Nanobody mutations against an anti-sigma factor antagonist

Target, an anti-sigma factor antagonist from Pseudonocardiaceae: MTDGNEPPTTRISDSPGSSTVHVELVSNDEGRITLCGEIDHGVAPQLDDALDQLLAEGADRLVVDFQRLSFFDSACISALVRAHARVTERGGTVKLVNVDQYAHRVLQISGLLPLFDIEPET

Starting nanobody, numbered sequentially rather than by an antibody scheme: QLQLVESGGGLVQAGGSLRLSCTASGSTYLMGWFRQGPGKEREFVASILVKTGRAYYVDSVKGRFTISRDNAKNTLYLQMNSLKSEDTAVYYCAALIIIGDDAYMHWGKGTRVTVSS

The two are predicted to dock like this:
């Protein structure tokens, strides 16, 4: 049985090596997608699914949170480009937050910085 | 199929200027310039978001190069001023397009820029 107030200490689901995408509707208009771990070809479709959920719930401001991201590749980049296209098609915006120097550099050398409103890691 | 046709490369003395052009045969989402110098990997130079005109430049060309676009002609430009020998490269036009749920990067054949002393 579930314990109702699941502590954050489950030994497998809290592993730093877990790679996943979390989704949350922050307000009526704003959704948040948190990238956790390594977002490669096997995980990147979860970003598309998360966006589907947020758009179906009416979000038009997307925040993608890089705080827990350790690695991403061209599949993740493609998913981010698709997310930008889908959100801006309906008049919305995409902001990337907690972008560290590594992630910023990857976006820079890929030529993609014009797509996003970027808030660097503090 | 998207076609990208570059022009404007050539030989120029250091301190000189060149203007590169790239005409696209269809709609694009993001356009940019990349370059590959002798013995080097292809590197990003500048890009522009077609809808808004928001641009970004690699640090080494800021203040010297200007990317711009003529929407009516579907043409991308790179104005290159104060050229240096390290700017010698083949310059490639690139475009990102969105078809359905997929994003595709397309490349031109390149145009050679040689900066001599």
């Amino acid at each position: 049985m579930t314990d109702g107030n699941e502590p954050p200490t489950t030994r497998i689901s809290d592993s730093p090596g877990s790679s996943t995408v979390h989704v949350e509707l922050v307000s009526n208009d704003e959704g948040r997608i948190t990238l956790c771990g390594e977002i490669d070809h096997g995980v990147a479709p979860q970003l598309d699914d998360a966006l589907d959920q947020l758009l179906a719930e009416g979000a038009d401001r997307l925040v993608v949170d890089f705080q827990r991201l350790s690695f991403f590749d061209s599949a993740c980049i493609s998913a981010l480009v698709r997310a930008h296209a889908r959100v801006t098609e309906r008049g919305g915006t995409v902001k990337l937050v907690n972008v560290d120097q590594y992630a910023h550099r990857v976006l820079q050398i890929s030529g993609l910085l014009p797509l996003f409103d970027i808030e660097p890691e503090t | 199929q998207l076609q990208l046709v570059e022009s404007g490369g050539g030989l120029v003395q250091a301190g000189g200027s060149l203007r590169l052009s790239c005409t696209a045969s269809g709609s694009t989402y993001l356009m940019g310039w990349f370059r590959q110098g002798p013995g080097k990997e292809r590197e990003f130079v500048a890009s522009i978001l077609v809808k808004t005109g928001r641009a970004y430049y690699v640090d080494s060309v800021k203040g010297r190069f200007t990317i711009s676009r003529d929407n009516a002609k579907n043409t991308l430009y790179l104005q290159m001023n104060s050229l240096k020998s390290e700017d010698t490269a083949v310059y490639y036009c690139a475009a990102l397009i969105i078809i359905g749920d997929d994003a595709y990067m397309h490349w031109g054949k390149g145009t050679r820029v040689t900066v001599s002393s």

Every structure and binding outcome described here was computed, not measured.

1. L49A/Y56F raised predicted affinity over the starting design and became the reference, the design on which further mutations were made. Binder Leu49 had rested against target Leu115; the smaller Ala49 met target Pro114 instead, while binder Leu30 picked up Leu115. Without its hydroxyl, binder ring 56 lost target Gln108 but kept Leu113 and Pro114. Less bulk at 49 may have improved the fit, though neither mutation was tested alone.

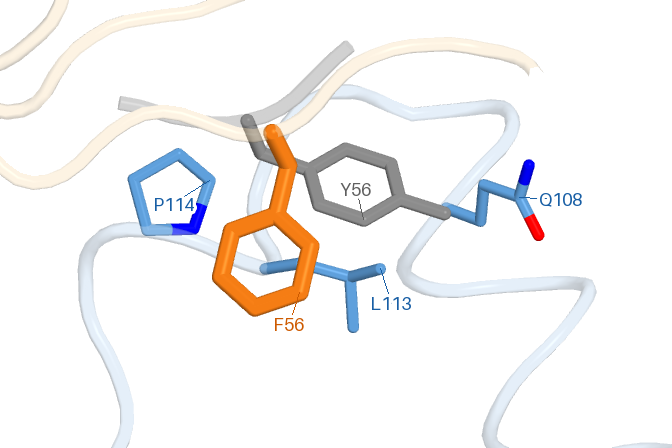
Y56F beside target Gln108, Leu113 and Pro114, with the old side chain gray, the new one orange and target residues blue. Only one of the repeated predictions is pictured each time, with dashes for its possible hydrogen bonds; only those that persist from model to model count as bonds in the text.

2. With L30S/S47I/A55M/D101E, predicted affinity fell, and the reference stayed. The nanobody adopted a different pose. Its Ser30 gave up leucine's contacts with target Pro114 and Leu115 and took over the hydrogen bond to the target Gly111 backbone, previously made by binder Ser47. Ile47 lay against target Ser110 and Leu112, while binder Met55 and Glu101 found no lasting partners. Exchanging polar and nonpolar character at 30 and 47 plausibly drove the shift.

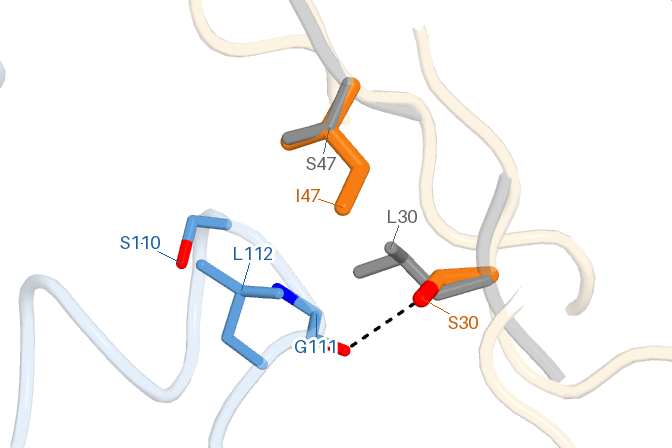
L30S/S47I near target Ser110, Gly111 and Leu112, with the old binder overlaid on the new pose.

3. D101G/A103V produced a large rise in predicted affinity and was carried forward. Binder Ala103 had touched only target Val81, whereas the branched Val103 also reached Ser78 on the same helix. Binder residue 101 grazed target Arg82 both before and after. Fuller packing is a reasonable explanation, but glycine's backbone freedom could also have helped.

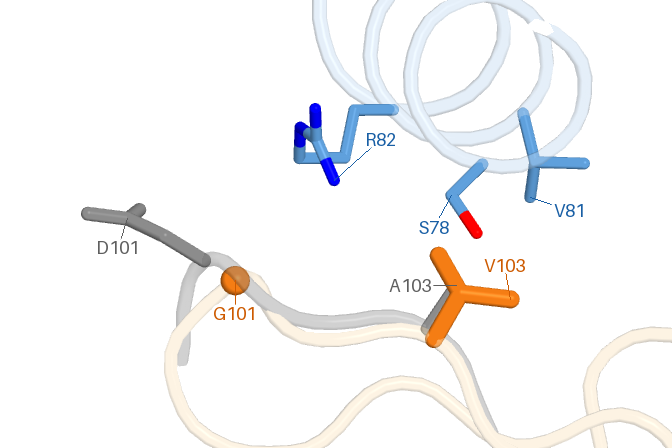
D101G/A103V with target Ser78, Val81 and Arg82.

4. Predicted affinity rose with R54S/A55S/F56Y/Y104S, making this the reference. The restored Tyr56 regained target Gln108. Binder Ser54 stayed against target Pro114 but lacked arginine's hydrogen bond to the target Phe116 backbone. Binder residue 55 remained marginal, 104 had no stable contact either way, and Leu30 traded target Pro114 for Leu112. These contacts do not single out a cause.

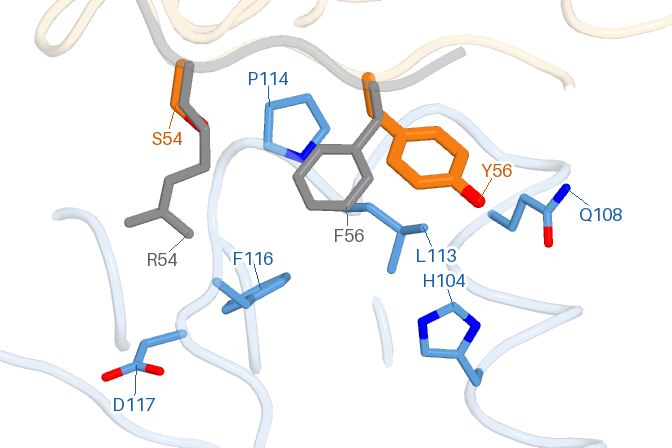
R54S/F56Y with target Gln108, Leu113, Pro114 and Phe116.

5. Y29F/Y56N lowered predicted affinity sharply and was dropped. Binder Tyr29 had hydrogen-bonded to target His84 and the backbone of Ala85. Phenylalanine, lacking the hydroxyl, lost both bonds while still touching target Val81, His84 and Leu115. The shorter Asn56 no longer reached target Gln108, although binder Phe44 now did. Either mutation could have been costly.

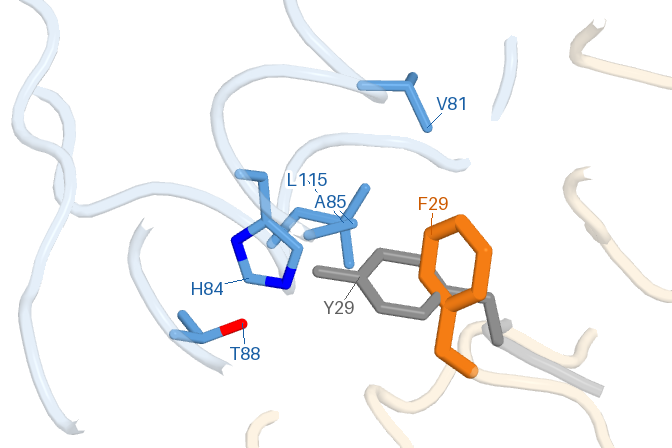
Y29F among target Val81, His84, Ala85 and Leu115.

6. S47G/S55E/Y56F/L96I brought a steep fall in predicted affinity, leaving the reference in place. No reliable pose emerged, so the new contacts are unknown. Glycine removed the hydroxyl with which binder Ser47 could bond to target Gly111, a possible cause. However, the other mutations also altered residues facing target Val81, Gln108 and Pro114.

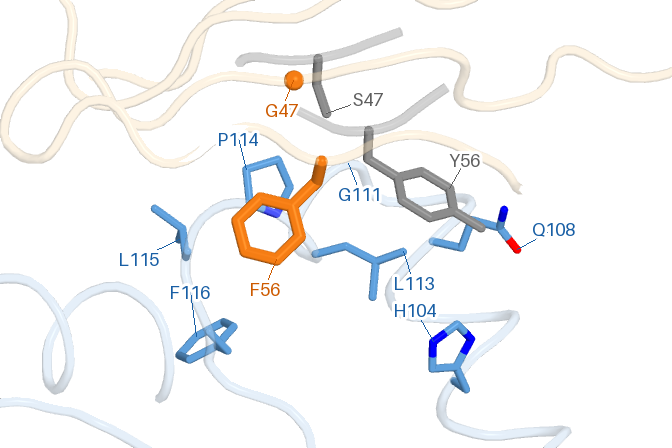
S47G/Y56F near target Gln108, Gly111, Leu113 and Pro114.

7. After S55A/V103W, predicted affinity fell a long way, and neither mutation was kept. Binder Trp103 retained target Ser78 and Val81 and even added a hydrogen bond to Ser78, while residue 55 still only brushed target Pro114. Elsewhere, binder Tyr29 and Ile98 lost target Val81, and binder Leu30 lost target Gly111. The bulky indole may have disturbed more packing than it supplied.

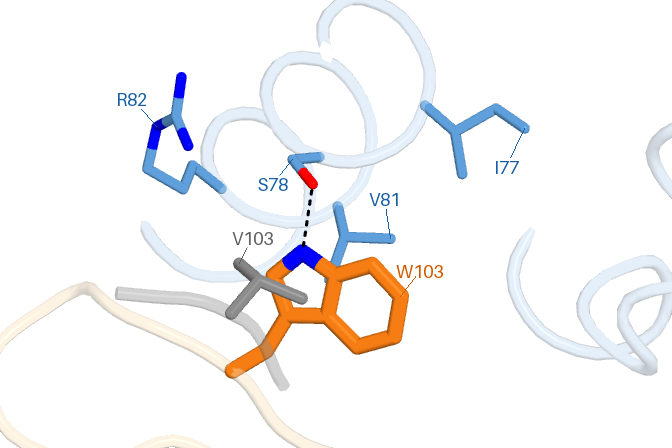
V103W beside target Ile77, Ser78, Val81 and Arg82.

8. Y56V/V103I cut predicted affinity heavily and was discarded. Binder Val56 kept target Leu113 and Pro114 but fell short of Gln108. Ile103 added contact with target Arg82, yet the reference's hydrogen bond from the binder Gly101 backbone to Arg82 disappeared, as did binder Leu96's contact with target Val81. Losing the ring, crowding the loop, or both may explain the result.

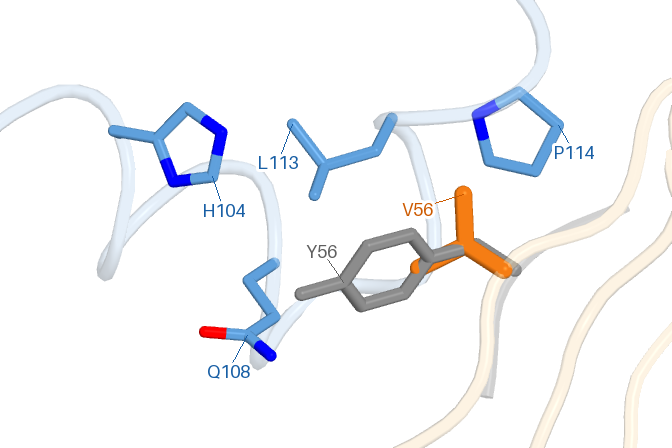
Y56V with target His104, Gln108, Leu113 and Pro114.

9. Predicted affinity fell sharply for Y29W/S54T, so the reference held. The variant could not be placed on the target with confidence. Tryptophan is larger than tyrosine and lacks its hydroxyl, so it probably suited the site by target His84 and Ala85 poorly. An effect of binder Thr54, where serine had touched target Pro114, cannot be excluded.

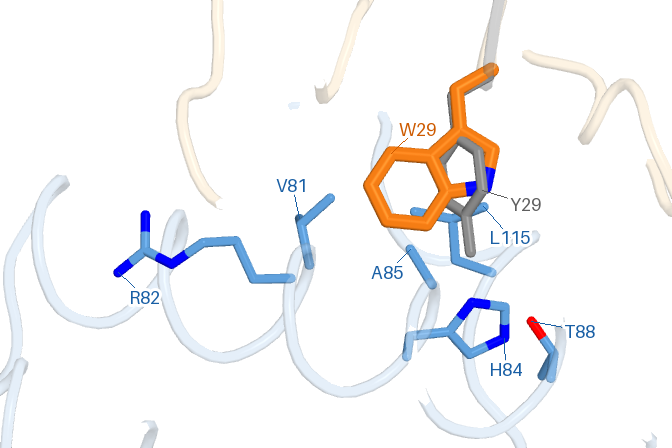
Y29W overlaid on the earlier design's pose, near target Val81, His84, Ala85 and Leu115.

10. A49L/K51S caused a large fall in predicted affinity and was not retained. Back at binder position 49, leucine touched target His84 and Leu115 in place of Pro114, and binder Leu30 lost target Gly111. Binder residue 51 made no persistent contact in either form. Suspicion therefore falls on leucine, which may have intruded on the surface used by binder Tyr29 and Leu30.

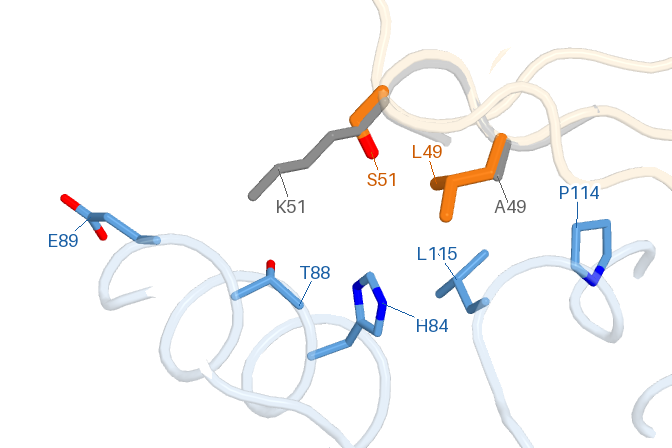
A49L/K51S with target His84, Pro114 and Leu115.

11. Y29F/G101R sent predicted affinity far below the reference. As in round 5, binder Phe29 could not hydrogen-bond to target His84 or Ala85. Binder Arg101 lost glycine's backbone bond to target Arg82 and hardly met that residue, perhaps because like charges repel. Both mutations thus removed polar links to the same helix.

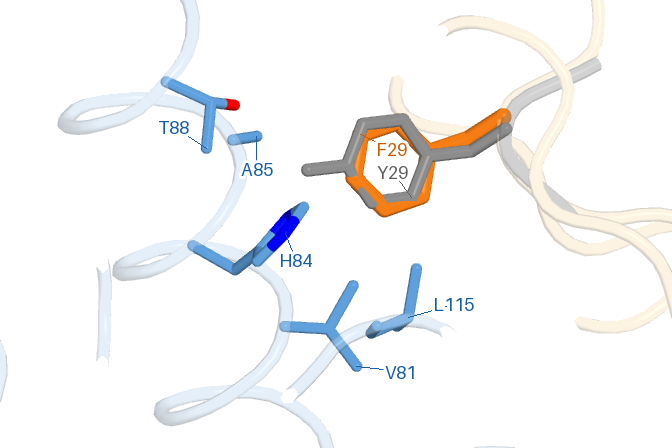
Y29F alongside target His84, Ala85, Thr88 and Leu115.

12. With Y29R/S47Y, predicted affinity dropped steeply, and the reference was unchanged. The pose was too uncertain to read contacts from. Flexible, charged arginine seems a poor substitute for a ring that lay on target Val81 and Leu115, and tyrosine may not have fitted where the small binder Ser47 approached target Gly111.

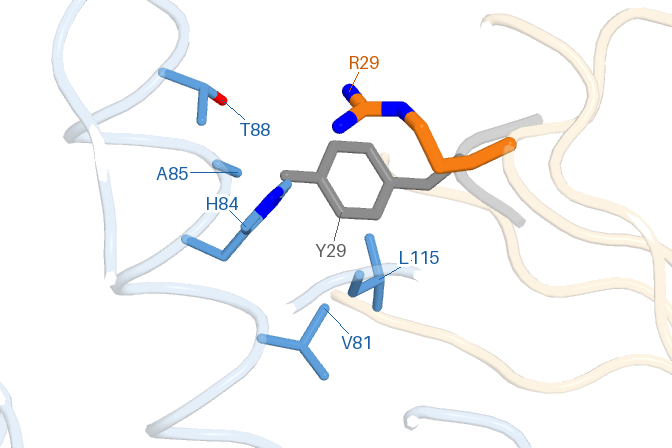
Y29R near target Val81, His84, Ala85 and Leu115.

13. A49L/K51S/S54K/G101D lowered predicted affinity and was set aside. Binder Leu49 again moved onto target His84 and Leu115, while binder Leu30 lost target Gly111 and Leu112, and binder Phe44 lost target Ile109. Lys54 gained a hydrogen bond to the target Phe116 backbone, and Asp101 packed against target Arg82 while keeping the backbone bond. Those additions may explain why the fall was smaller than in round 10.

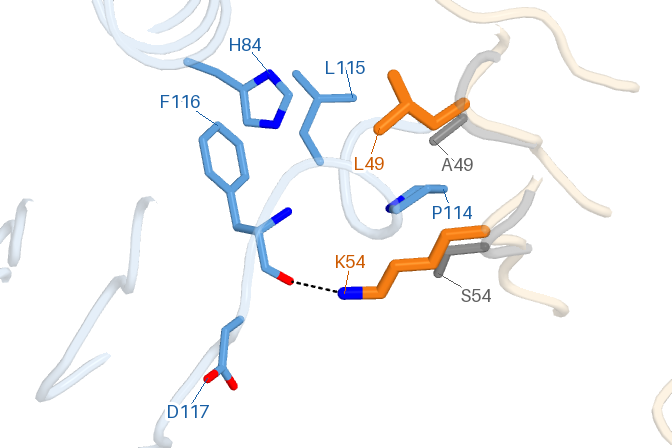
A49L/S54K with target His84, Pro114, Leu115 and Phe116.

14. S54K/S55T/G100D/M105R left predicted affinity about level, so the reference remained. Binder Lys54 touched target Pro114 as serine had, Thr55 stayed peripheral, and Asp100 had no regular partner. Binder Arg105 hydrogen-bonded to the backbone of target Ser110, a residue methionine had only skimmed. These positions may be tolerant, or their effects may have cancelled.

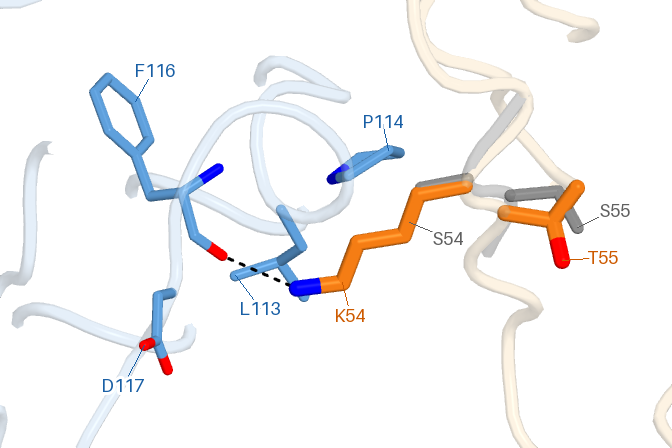
S54K/S55T beside target Leu113, Pro114, Phe116 and Asp117.

15. A large fall in predicted affinity followed Y29R/S54V/S55N/V103N, which was not adopted. As in the other round with binder Arg29, there was no dependable pose. Removing Tyr29 and putting polar asparagine where binder Val103 had met target Val81 are both plausible causes.

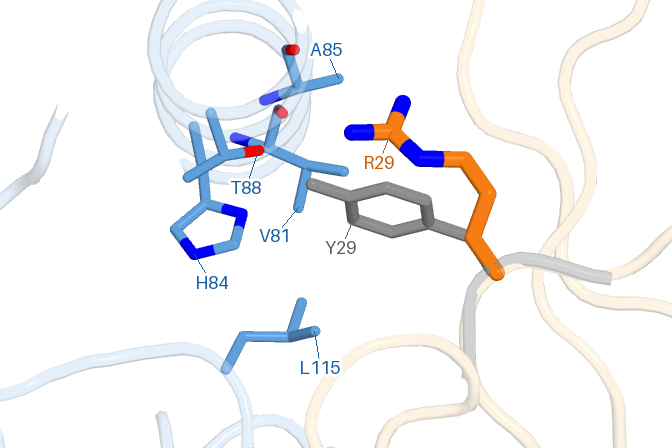
Y29R superimposed on the earlier design's pose, with target Val81, His84, Ala85 and Leu115.

16. Y56F/V103T reduced predicted affinity and did not replace the reference. This time binder Phe56 kept all of tyrosine's partners, including target Gln108. Thr103 still touched target Val81 but exchanged packing on Ser78 for a hydrogen bond, and binder Gly101 lost its bond to target Arg82. Since threonine resembles valine in shape, added polarity may have been the problem, though Y56F could have contributed.

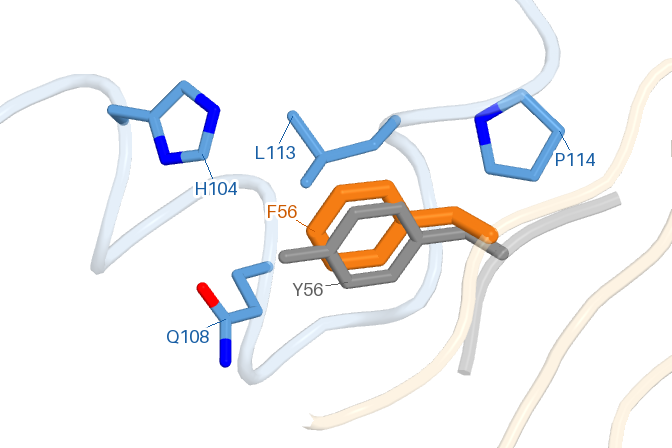
Y56F alongside target His104, Gln108, Leu113 and Pro114.

The best design overall came from round 4 and carried L49A/R54S/A55S/D101G/A103V/Y104S. Its predicted affinity was far above the starting design's, and its interface was modelled with confidence.

Final nanobody: QLQLVESGGGLVQAGGSLRLSCTASGSTYLMGWFRQGPGKEREFVASIAVKTGSSYYVDSVKGRFTISRDNAKNTLYLQMNSLKSEDTAVYYCAALIIIGGDVSMHWGKGTRVTVSS

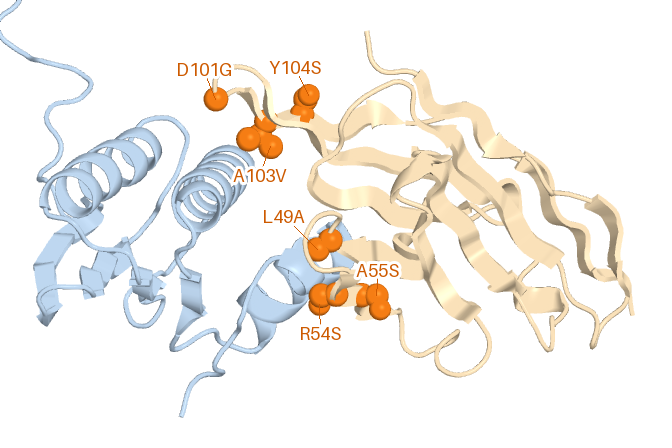
The whole final complex, with the target pale blue, the binder pale orange and side chains that differ from the start as orange spheres.

The predictions favored a binder covering two target patches: the helix from Ser78 to Ala85, and the stretch from Gln108 to Leu115. On the first, they favored tyrosine at binder position 29, with its ring packed and its hydroxyl bonded to target His84 and Ala85. Binder Leu96, Ile98 and a compact, nonpolar Val103 gathered around target Val81, while the binder Gly101 backbone engaged target Arg82.

On the second patch, they favored hydrophobic binder Leu30 and Phe44 around target Gly111, with a small hydrogen-bonding Ser47 at that residue's backbone. A small Ala49 and an aromatic Tyr56 on the binder covered target Pro114. Binder positions 54, 55, 100 and 105 appeared more permissive.

Predicted affinity fell in every variant that replaced binder Tyr29, Ser47 or Val103, restored Leu49, or removed the ring at 56. Those mutations always came with others, so their individual costs are inferred, but they are the ones the predictions suggest avoiding. Extra bulk or polarity at binder position 103 looked unfavorable even when it added a hydrogen bond.